User: The target is a YCII-related domain-containing protein from Fonsecaea.

Target sequence: MATAPPQKSEWLIVVHDLPDTADRRRELLPKHGEDRKNDPAGFWVFGGALLDEPALAGKPISMTGSCMLAYAESKEEILERLERDVLVTGKVWDWEKLQVYPFWRPARPSI

Starting nanobody, numbered sequentially: EVQLVESGGGLVQAGGSLRLSCVASGITLEDSWNAWYRQPPGNERDWVATIYDGSTNYADSVKGRFTVSRDNAKNTLYLQMNSLEPEDTATYYCWDNVESIWGQGTLVTVSS

Folding the sequences together gives this model.
């Protein structure tokens, strides 16, 4: 295995925000999105916000965390990218409780 | 090409009102989180209001005075600003979460 070339797989990432960070998250979210847009093509499969309640018309929305699916060679690659994210350096994401899981999707789009 | 274009800024006296518009092309605003931010002169860009599928949130400094809305048929985001104060002077930007893009900004100047 030490001689095999690295291969990419999918990784599910779940992270909750630290307490009382909703305003800071809103201020940093555009920079976070810009940085994600400039990451290598294909690295981010999807991403979204965790909410305290389902998003329904006419009700306020409160983001409480993030969920992402990444396509990467290792957990270490994921951690290296996440630790420099503005939501980590800006103390929005609870880094110590970050969850990263290898992930497999049984039904994948052909393209 | 994806673009957001703000308009409606200008000079207004304290207590007055303005309505800002942000017309989107190349994306559908209905499928996204949209927001207004503002950058006061010499300061960082601050969040003002967010809309997603009819749900809205506001910064404490603008609650009760500003209203964000969206016309999905016109693919346009609006910010109705009432009871304007000199502290509301800023360049106002619209933002789309899905594409992570900004408009060019529209300047609002509130004189006392």
């Amino acid at each position: 295995m030490a001689t095999a070339p690295p291969q990419k797989s999918e990784w599910l990432i779940v992270v909750h925000d630290l307490p009382d960070t909703a305003d800071r998250r809103r201020e940093l979210l555009p920079k976070h999105g810009e940085d994600r847009k400039n990451d290598p093509a294909g690295f981010w499969v999807f991403g979204g916000a965790l909410l305290d309640e389902p998003a329904l018309a006419g009700k306020p929305i409160s983001m409480t965390g993030s969920c992402m699916l990444a396509y990467a060679e290792s957990k270490e690659e994921i951690l290296e990218r996440l630790e420099r994210d503005v939501l980590v350096t800006g103390k929005v994401w609870d880094w110590e409780k970050l969850q990263v899981y290898p992930f497999w999707r049984p039904a994948r789009p052909s393209i | 090409e994806v673009q957001l274009v703000e308009s409606g800024g200008g000079l207004v006296q304290a207590g007055g009102s303005l309505r800002l518009s942000c017309v989107a092309s190349g994306i559908t605003l209905e499928d996204s989180w949209n927001a207004w931010y503002r950058q006061p002169p010499g300061n960082e860009r601050d969040w003002v209001a967010t809309i997603y599928d009819g749900s809205t949130n506001y910064a404490d400094s603008v609650k009760g005075r500003f209203t964000v809305s969206r016309d999905n048929a016109k693919n346009t985001l609006y910010l109705q600003m009432n009871s304007l104060e000199p502290e509301d002077t800023a360049t106002y930007y619209c933002w789309d979460n899905v594409e992570s893009i900004w408009g060019q900004g529209t300047l609002v100047t509130v004189s006392s």

Reply: Every structure and outcome here is a computed prediction, not a measurement.

User: What does S55E/N57I/W95K/N97L do as a first step?

Reply: It ranks lower than the starting template, with no reliable binding mode. The binder's Ser55 and Asn57 originally hydrogen-bond to the backbone of the target's Leu56–Ile61 loop, while its Trp95 covers target helix residues Leu29 and Pro30. Disturbing either patch could be responsible.

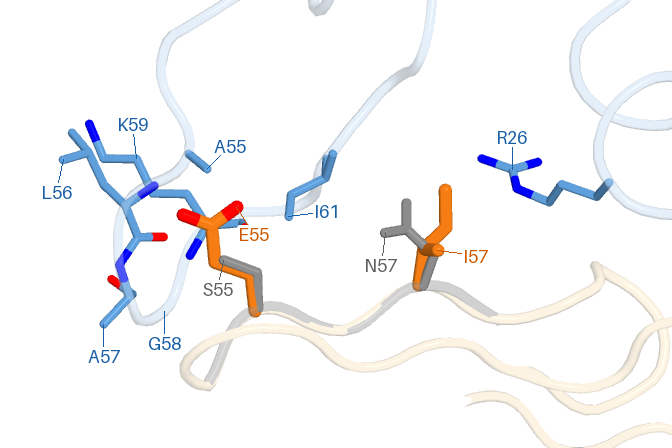
S55E and N57I are overlaid on the template's pose near target Leu56, Lys59 and Ile61, with old side chains gray, new ones orange and target residues blue. In every panel, a dashed line is a polar contact in that particular model; the text counts only contacts that most of the models share.

User: And D53N/S55L?

Reply: This underperforms in silico and yields no dependable complex. The binder's Asp53 only grazes target Ala57, but leucine removes the Ser55 hydroxyl beside the target's Leu56 and Lys59 backbone, plausibly the greater loss.

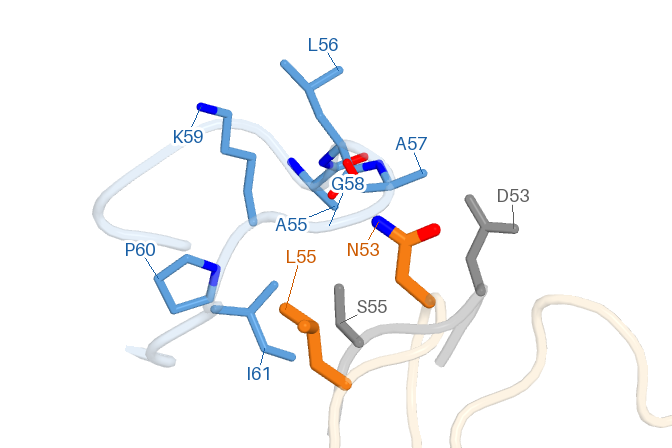
S55L and D53N are shown by target Leu56, Ala57 and Lys59.

User: How about W33P/S55N/T56P/I101V?

Reply: The calculation disfavors it and cannot place the binder convincingly. Proline replaces Trp33, which lies against the target's Leu51, Ile61 and Met63. The new prolines might also distort the binder's loops, though no mutation is isolated.

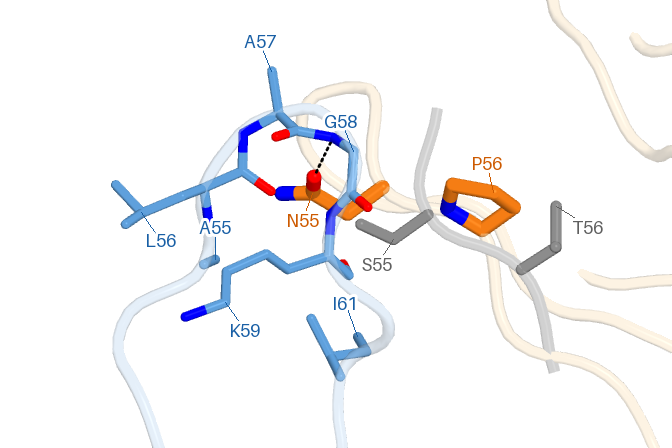
S55N and T56P appear beside target Leu56, Lys59 and Ile61.

User: What about Y52W/I101D?

Reply: It ranks worse, and its placement is uncertain. The binder's Tyr52 rests on target Ala55, and its Ile101 brushes target Lys37. Tryptophan may be too bulky, and any attraction between aspartate and the lysine does not rescue the pair.

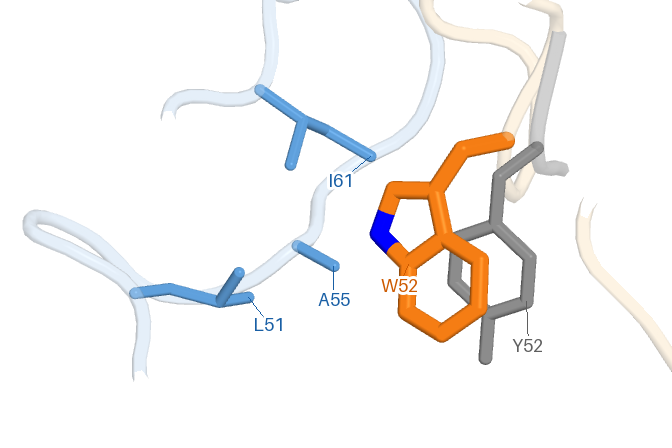
Y52W is superimposed on the template's pose near target Leu51, Ala55 and Ile61.

User: What does S55M do alone?

Reply: It is predicted to be deleterious, leaving no credible pose. Methionine's side chain cannot reproduce serine's hydrogen bonds to the target loop, which suggests that hydrophobic bulk is a poor substitute here.

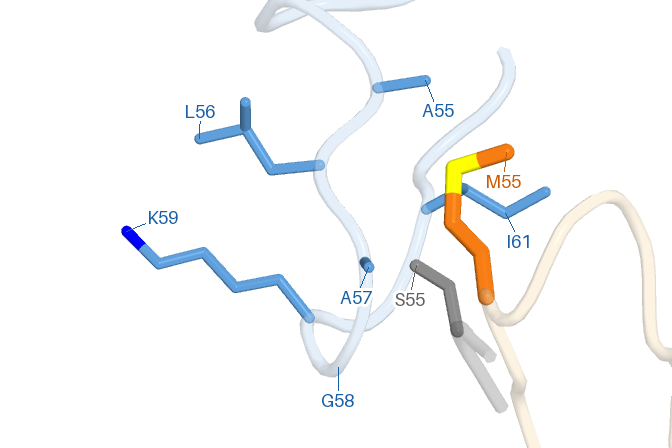
S55M is shown with target Leu56, Lys59 and Ile61.

User: And W33Y, in CDR1?

Reply: It ranks higher and becomes the template. Tyrosine keeps target Met63 and trades Leu51 and Ile61 for Leu29, so the smaller ring may fit better toward the helix.

Other contacts shift too. The binder's Ser55 exchanges its backbone bond to target Leu56 for one to Ile61 and leans on Pro60, which binder Asn57 releases. In CDR3, Ser100 gains a hydrogen bond to the target's Glu34 backbone.

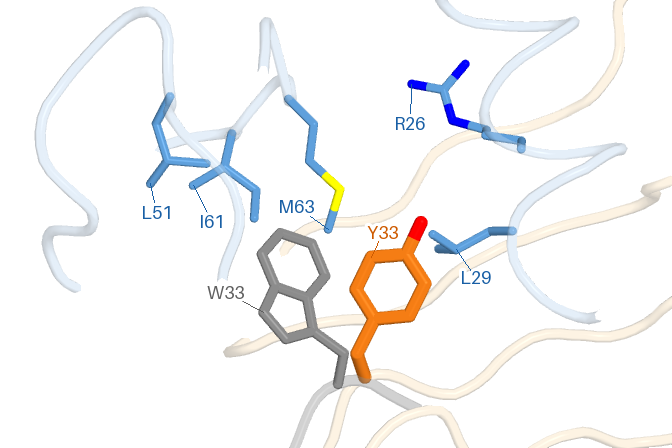
W33Y sits among target Leu29, Leu51, Ile61 and Met63.

User: How does Y33V/S55Y/W95M/E99Y compare?

Reply: It ranks lower, and the binder docks differently. Its Val33 now meets target Ala55 and Ile61, Tyr55 meets Leu56, and Tyr99 meets Pro30, while Met95 hardly reaches Pro60. Losing the aromatic rings that cover target Leu29 may permit this rearrangement.

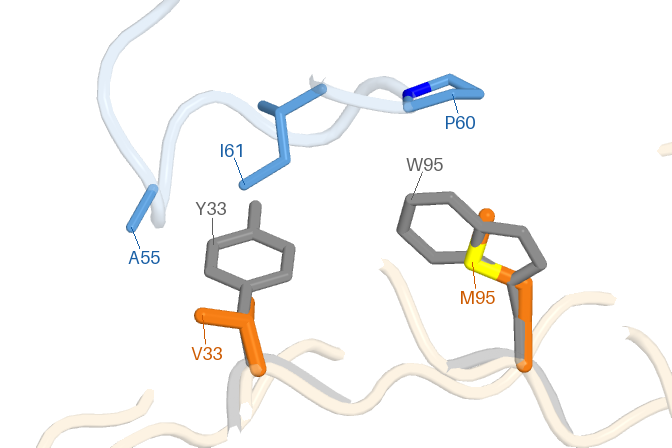
Y33V and W95M are shown near target Ala55, Pro60 and Ile61, with the old binder overlaid on the new pose.

User: What happens with Y52I/N97W?

Reply: The pair outperforms the template in silico and is carried forward. The binder's Ile52 keeps tyrosine's contact with target Ile61. Its Asn97 has no stable partner, whereas Trp97 reaches the target's Gly48, Ala49 and Met63 and makes a backbone hydrogen bond to Arg36. Filling that space is a plausible benefit, although Ile52 may contribute.

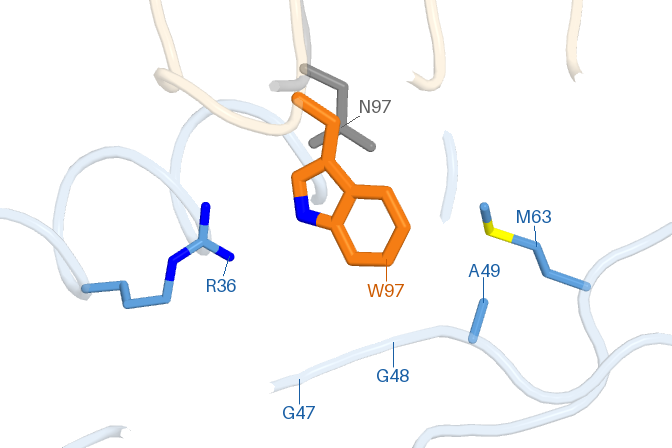
N97W is shown with target Arg36, Gly48, Ala49 and Met63.

User: And S55W/T56Y/W95V/W97E?

Reply: It ranks far worse, without a trustworthy pose. Both CDR3 tryptophans go, removing cover from the target's Leu29, Pro30 and Met63. Large rings also enter CDR2, where they may crowd the target loop.

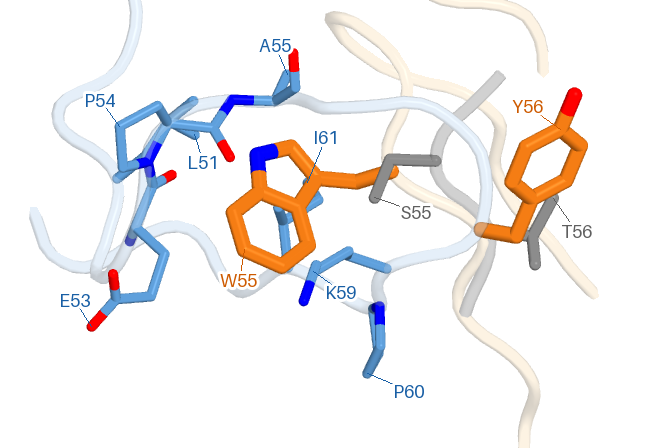
S55W and T56Y are overlaid on the template's pose near target Ala55, Lys59 and Ile61.

User: What about W97D by itself?

Reply: It is disfavored by the calculation. Aspartate keeps none of tryptophan's steady contacts, even with target Arg36 nearby, and the binder's Ser100 loses its backbone bond to target Lys37. This site appears to suit a large ring better than a small acid.

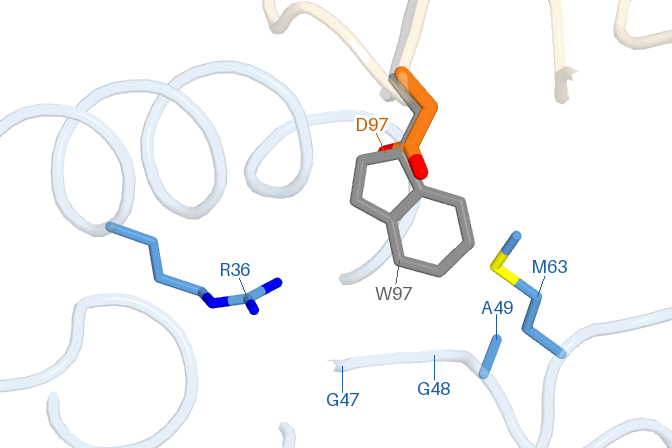
W97D is shown near target Arg36, Ala49 and Met63.

User: How does N57E/W97I fare?

Reply: It ranks far lower. The binder's Glu57 gains a salt bridge to target Arg26 and a hydrogen bond to Ser62, but gives up the Ile61 backbone bond. Its Ile97 reaches only target Leu29, and its Ser100 again loses the bond to Lys37. The new polar contacts apparently cannot offset these losses.

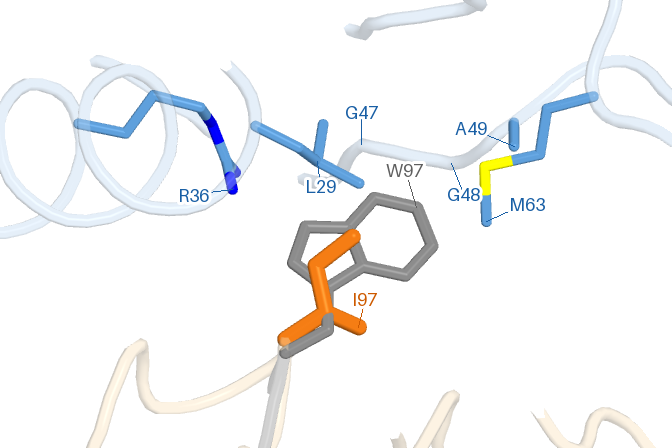
W97I appears with target Leu29, Arg36, Ala49 and Met63.

User: And N57W/S100A?

Reply: It is predicted to be strongly deleterious, with no settled binding mode. The binder loses the Asn57 amide, near target Ile61, and the Ser100 hydroxyl, near Gly33 and Glu34. Both residues bond to target backbone in the template, so either loss could matter.

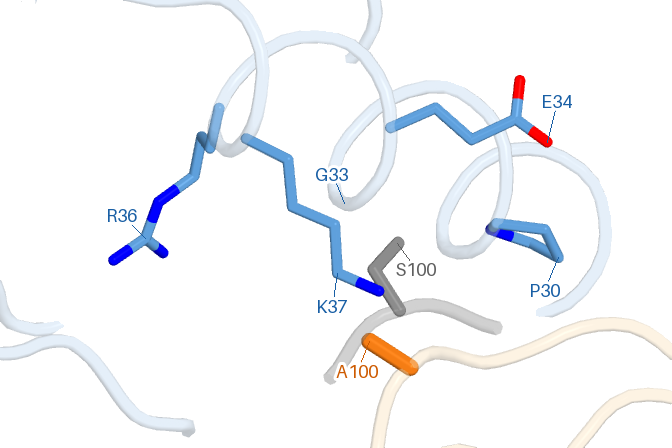
S100A is shown by target Gly33, Glu34 and Lys37.

User: What does S55D do alone?

Reply: It ranks far worse, and no convincing complex emerges. The binder's Ser55 bonds to the backbone of target Lys59 and Ile61. Aspartate adds charge and cannot donate a side-chain hydrogen bond, which may matter in this template.

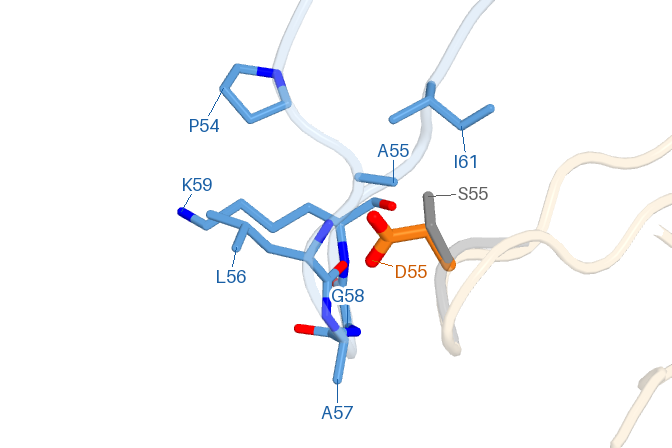
S55D is superimposed on the template's pose near target Ala55, Lys59 and Ile61.

User: And D31G/S55D/N57Q/I101V?

Reply: This ranks better and becomes the template. The binder's Asp55 lies against target Pro60 and Ile61, keeping the Ile61 backbone bond. Its Gln57 also bonds to that backbone and, being longer than asparagine, reaches target Arg26. Binder Gly31 and Val101 make no lasting contact, and Trp97 leaves target Gly48 and Ala49.

Since S55D alone is disfavored, its effect depends on the accompanying mutations. Gln57 is a plausible helper, but the contacts do not settle this.

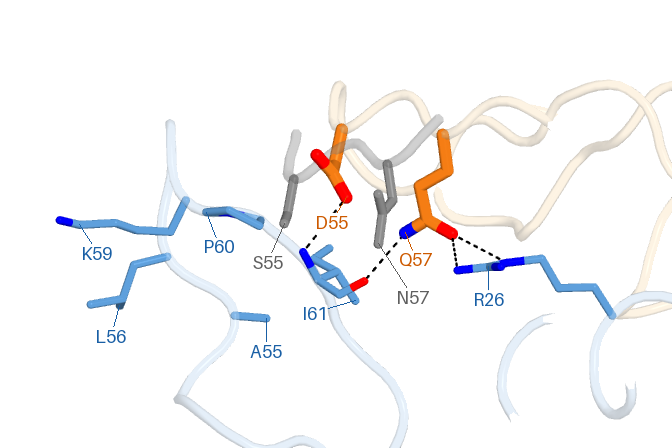
S55D and N57Q are shown with target Arg26, Pro60 and Ile61.

User: What about I52Y/Q57V?

Reply: It underperforms heavily in silico. The binder's Tyr52 still touches target Ile61, and its Trp47 gains contact with Glu27. Val57, however, merely rests against target Arg26, losing glutamine's hydrogen bonds to Arg26 and Ile61. That seems the likelier cause, though the mutations are not separated.

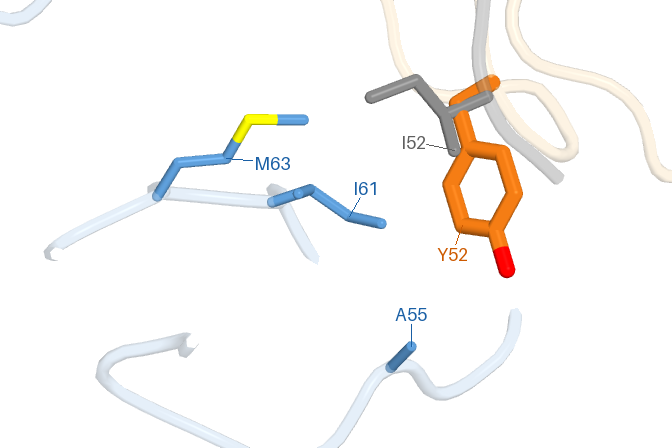
I52Y appears beside target Ala55, Ile61 and Met63.

User: And Y33H?

Reply: It ranks much lower, with no reliable pose. Histidine is smaller and more polar than tyrosine, and probably covers the target's hydrophobic Leu29 and Met63 less well.

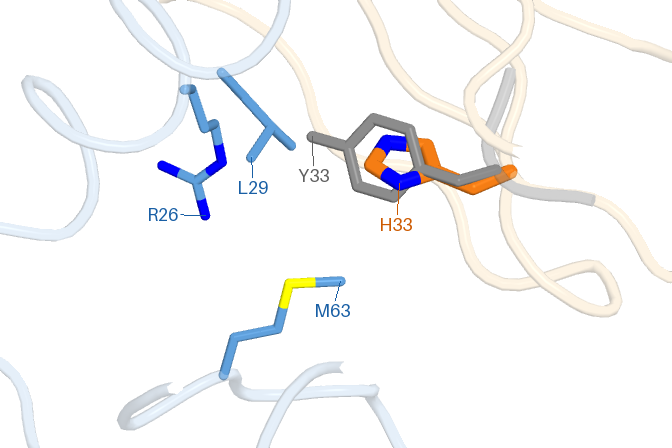
Y33H is shown near target Arg26, Leu29 and Met63.

User: Which design is best overall, and what does this target want?

Reply: The best carries D31G/W33Y/Y52I/S55D/N57Q/N97W/I101V. It ranks far above the start, with a moderately confident predicted interface.

Final sequence: EVQLVESGGGLVQAGGSLRLSCVASGITLEGSYNAWYRQPPGNERDWVATIIDGDTQYADSVKGRFTVSRDNAKNTLYLQMNSLEPEDTATYYCWDWVESVWGQGTLVTVSS

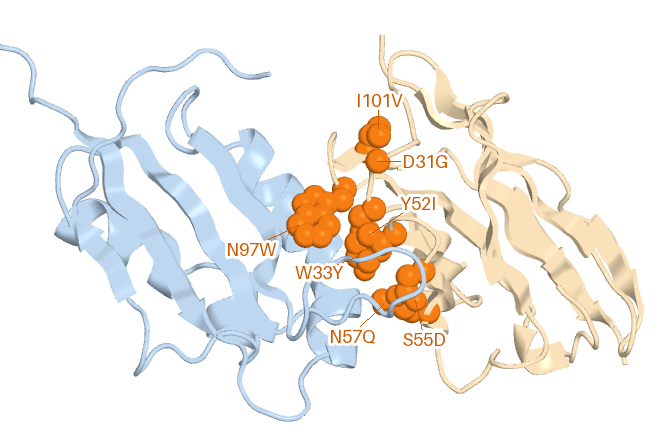
The whole final complex shows the target in pale blue, the binder in pale orange and the mutated side chains as orange spheres.

The predictions favor aromatic cover over the target's Leu29, Pro30 and Met63, supplied by the binder's Tyr33, Trp95 and Trp97. Tyrosine outranks tryptophan and histidine at 33, and tryptophan outranks aspartate at 97. Binder framework residues Tyr37, Trp47 and Trp102 extend the contact around target Arg26 and Pro30.

Around that core, they favor polar residues that bond to target backbone: Gln57 at Ile61, with extra reach to Arg26, and Ser100 at Gly33, Glu34 and Lys37. The binder's Ile52 adds nonpolar contact with target Ile61. Binder position 55 suits serine, or aspartate in the final combination only.

The calculations suggest avoiding bulky residues at binder position 55, hydrophobic ones at 57, and loss of the tryptophans at 95 and 97, although much of that evidence comes from combined mutations.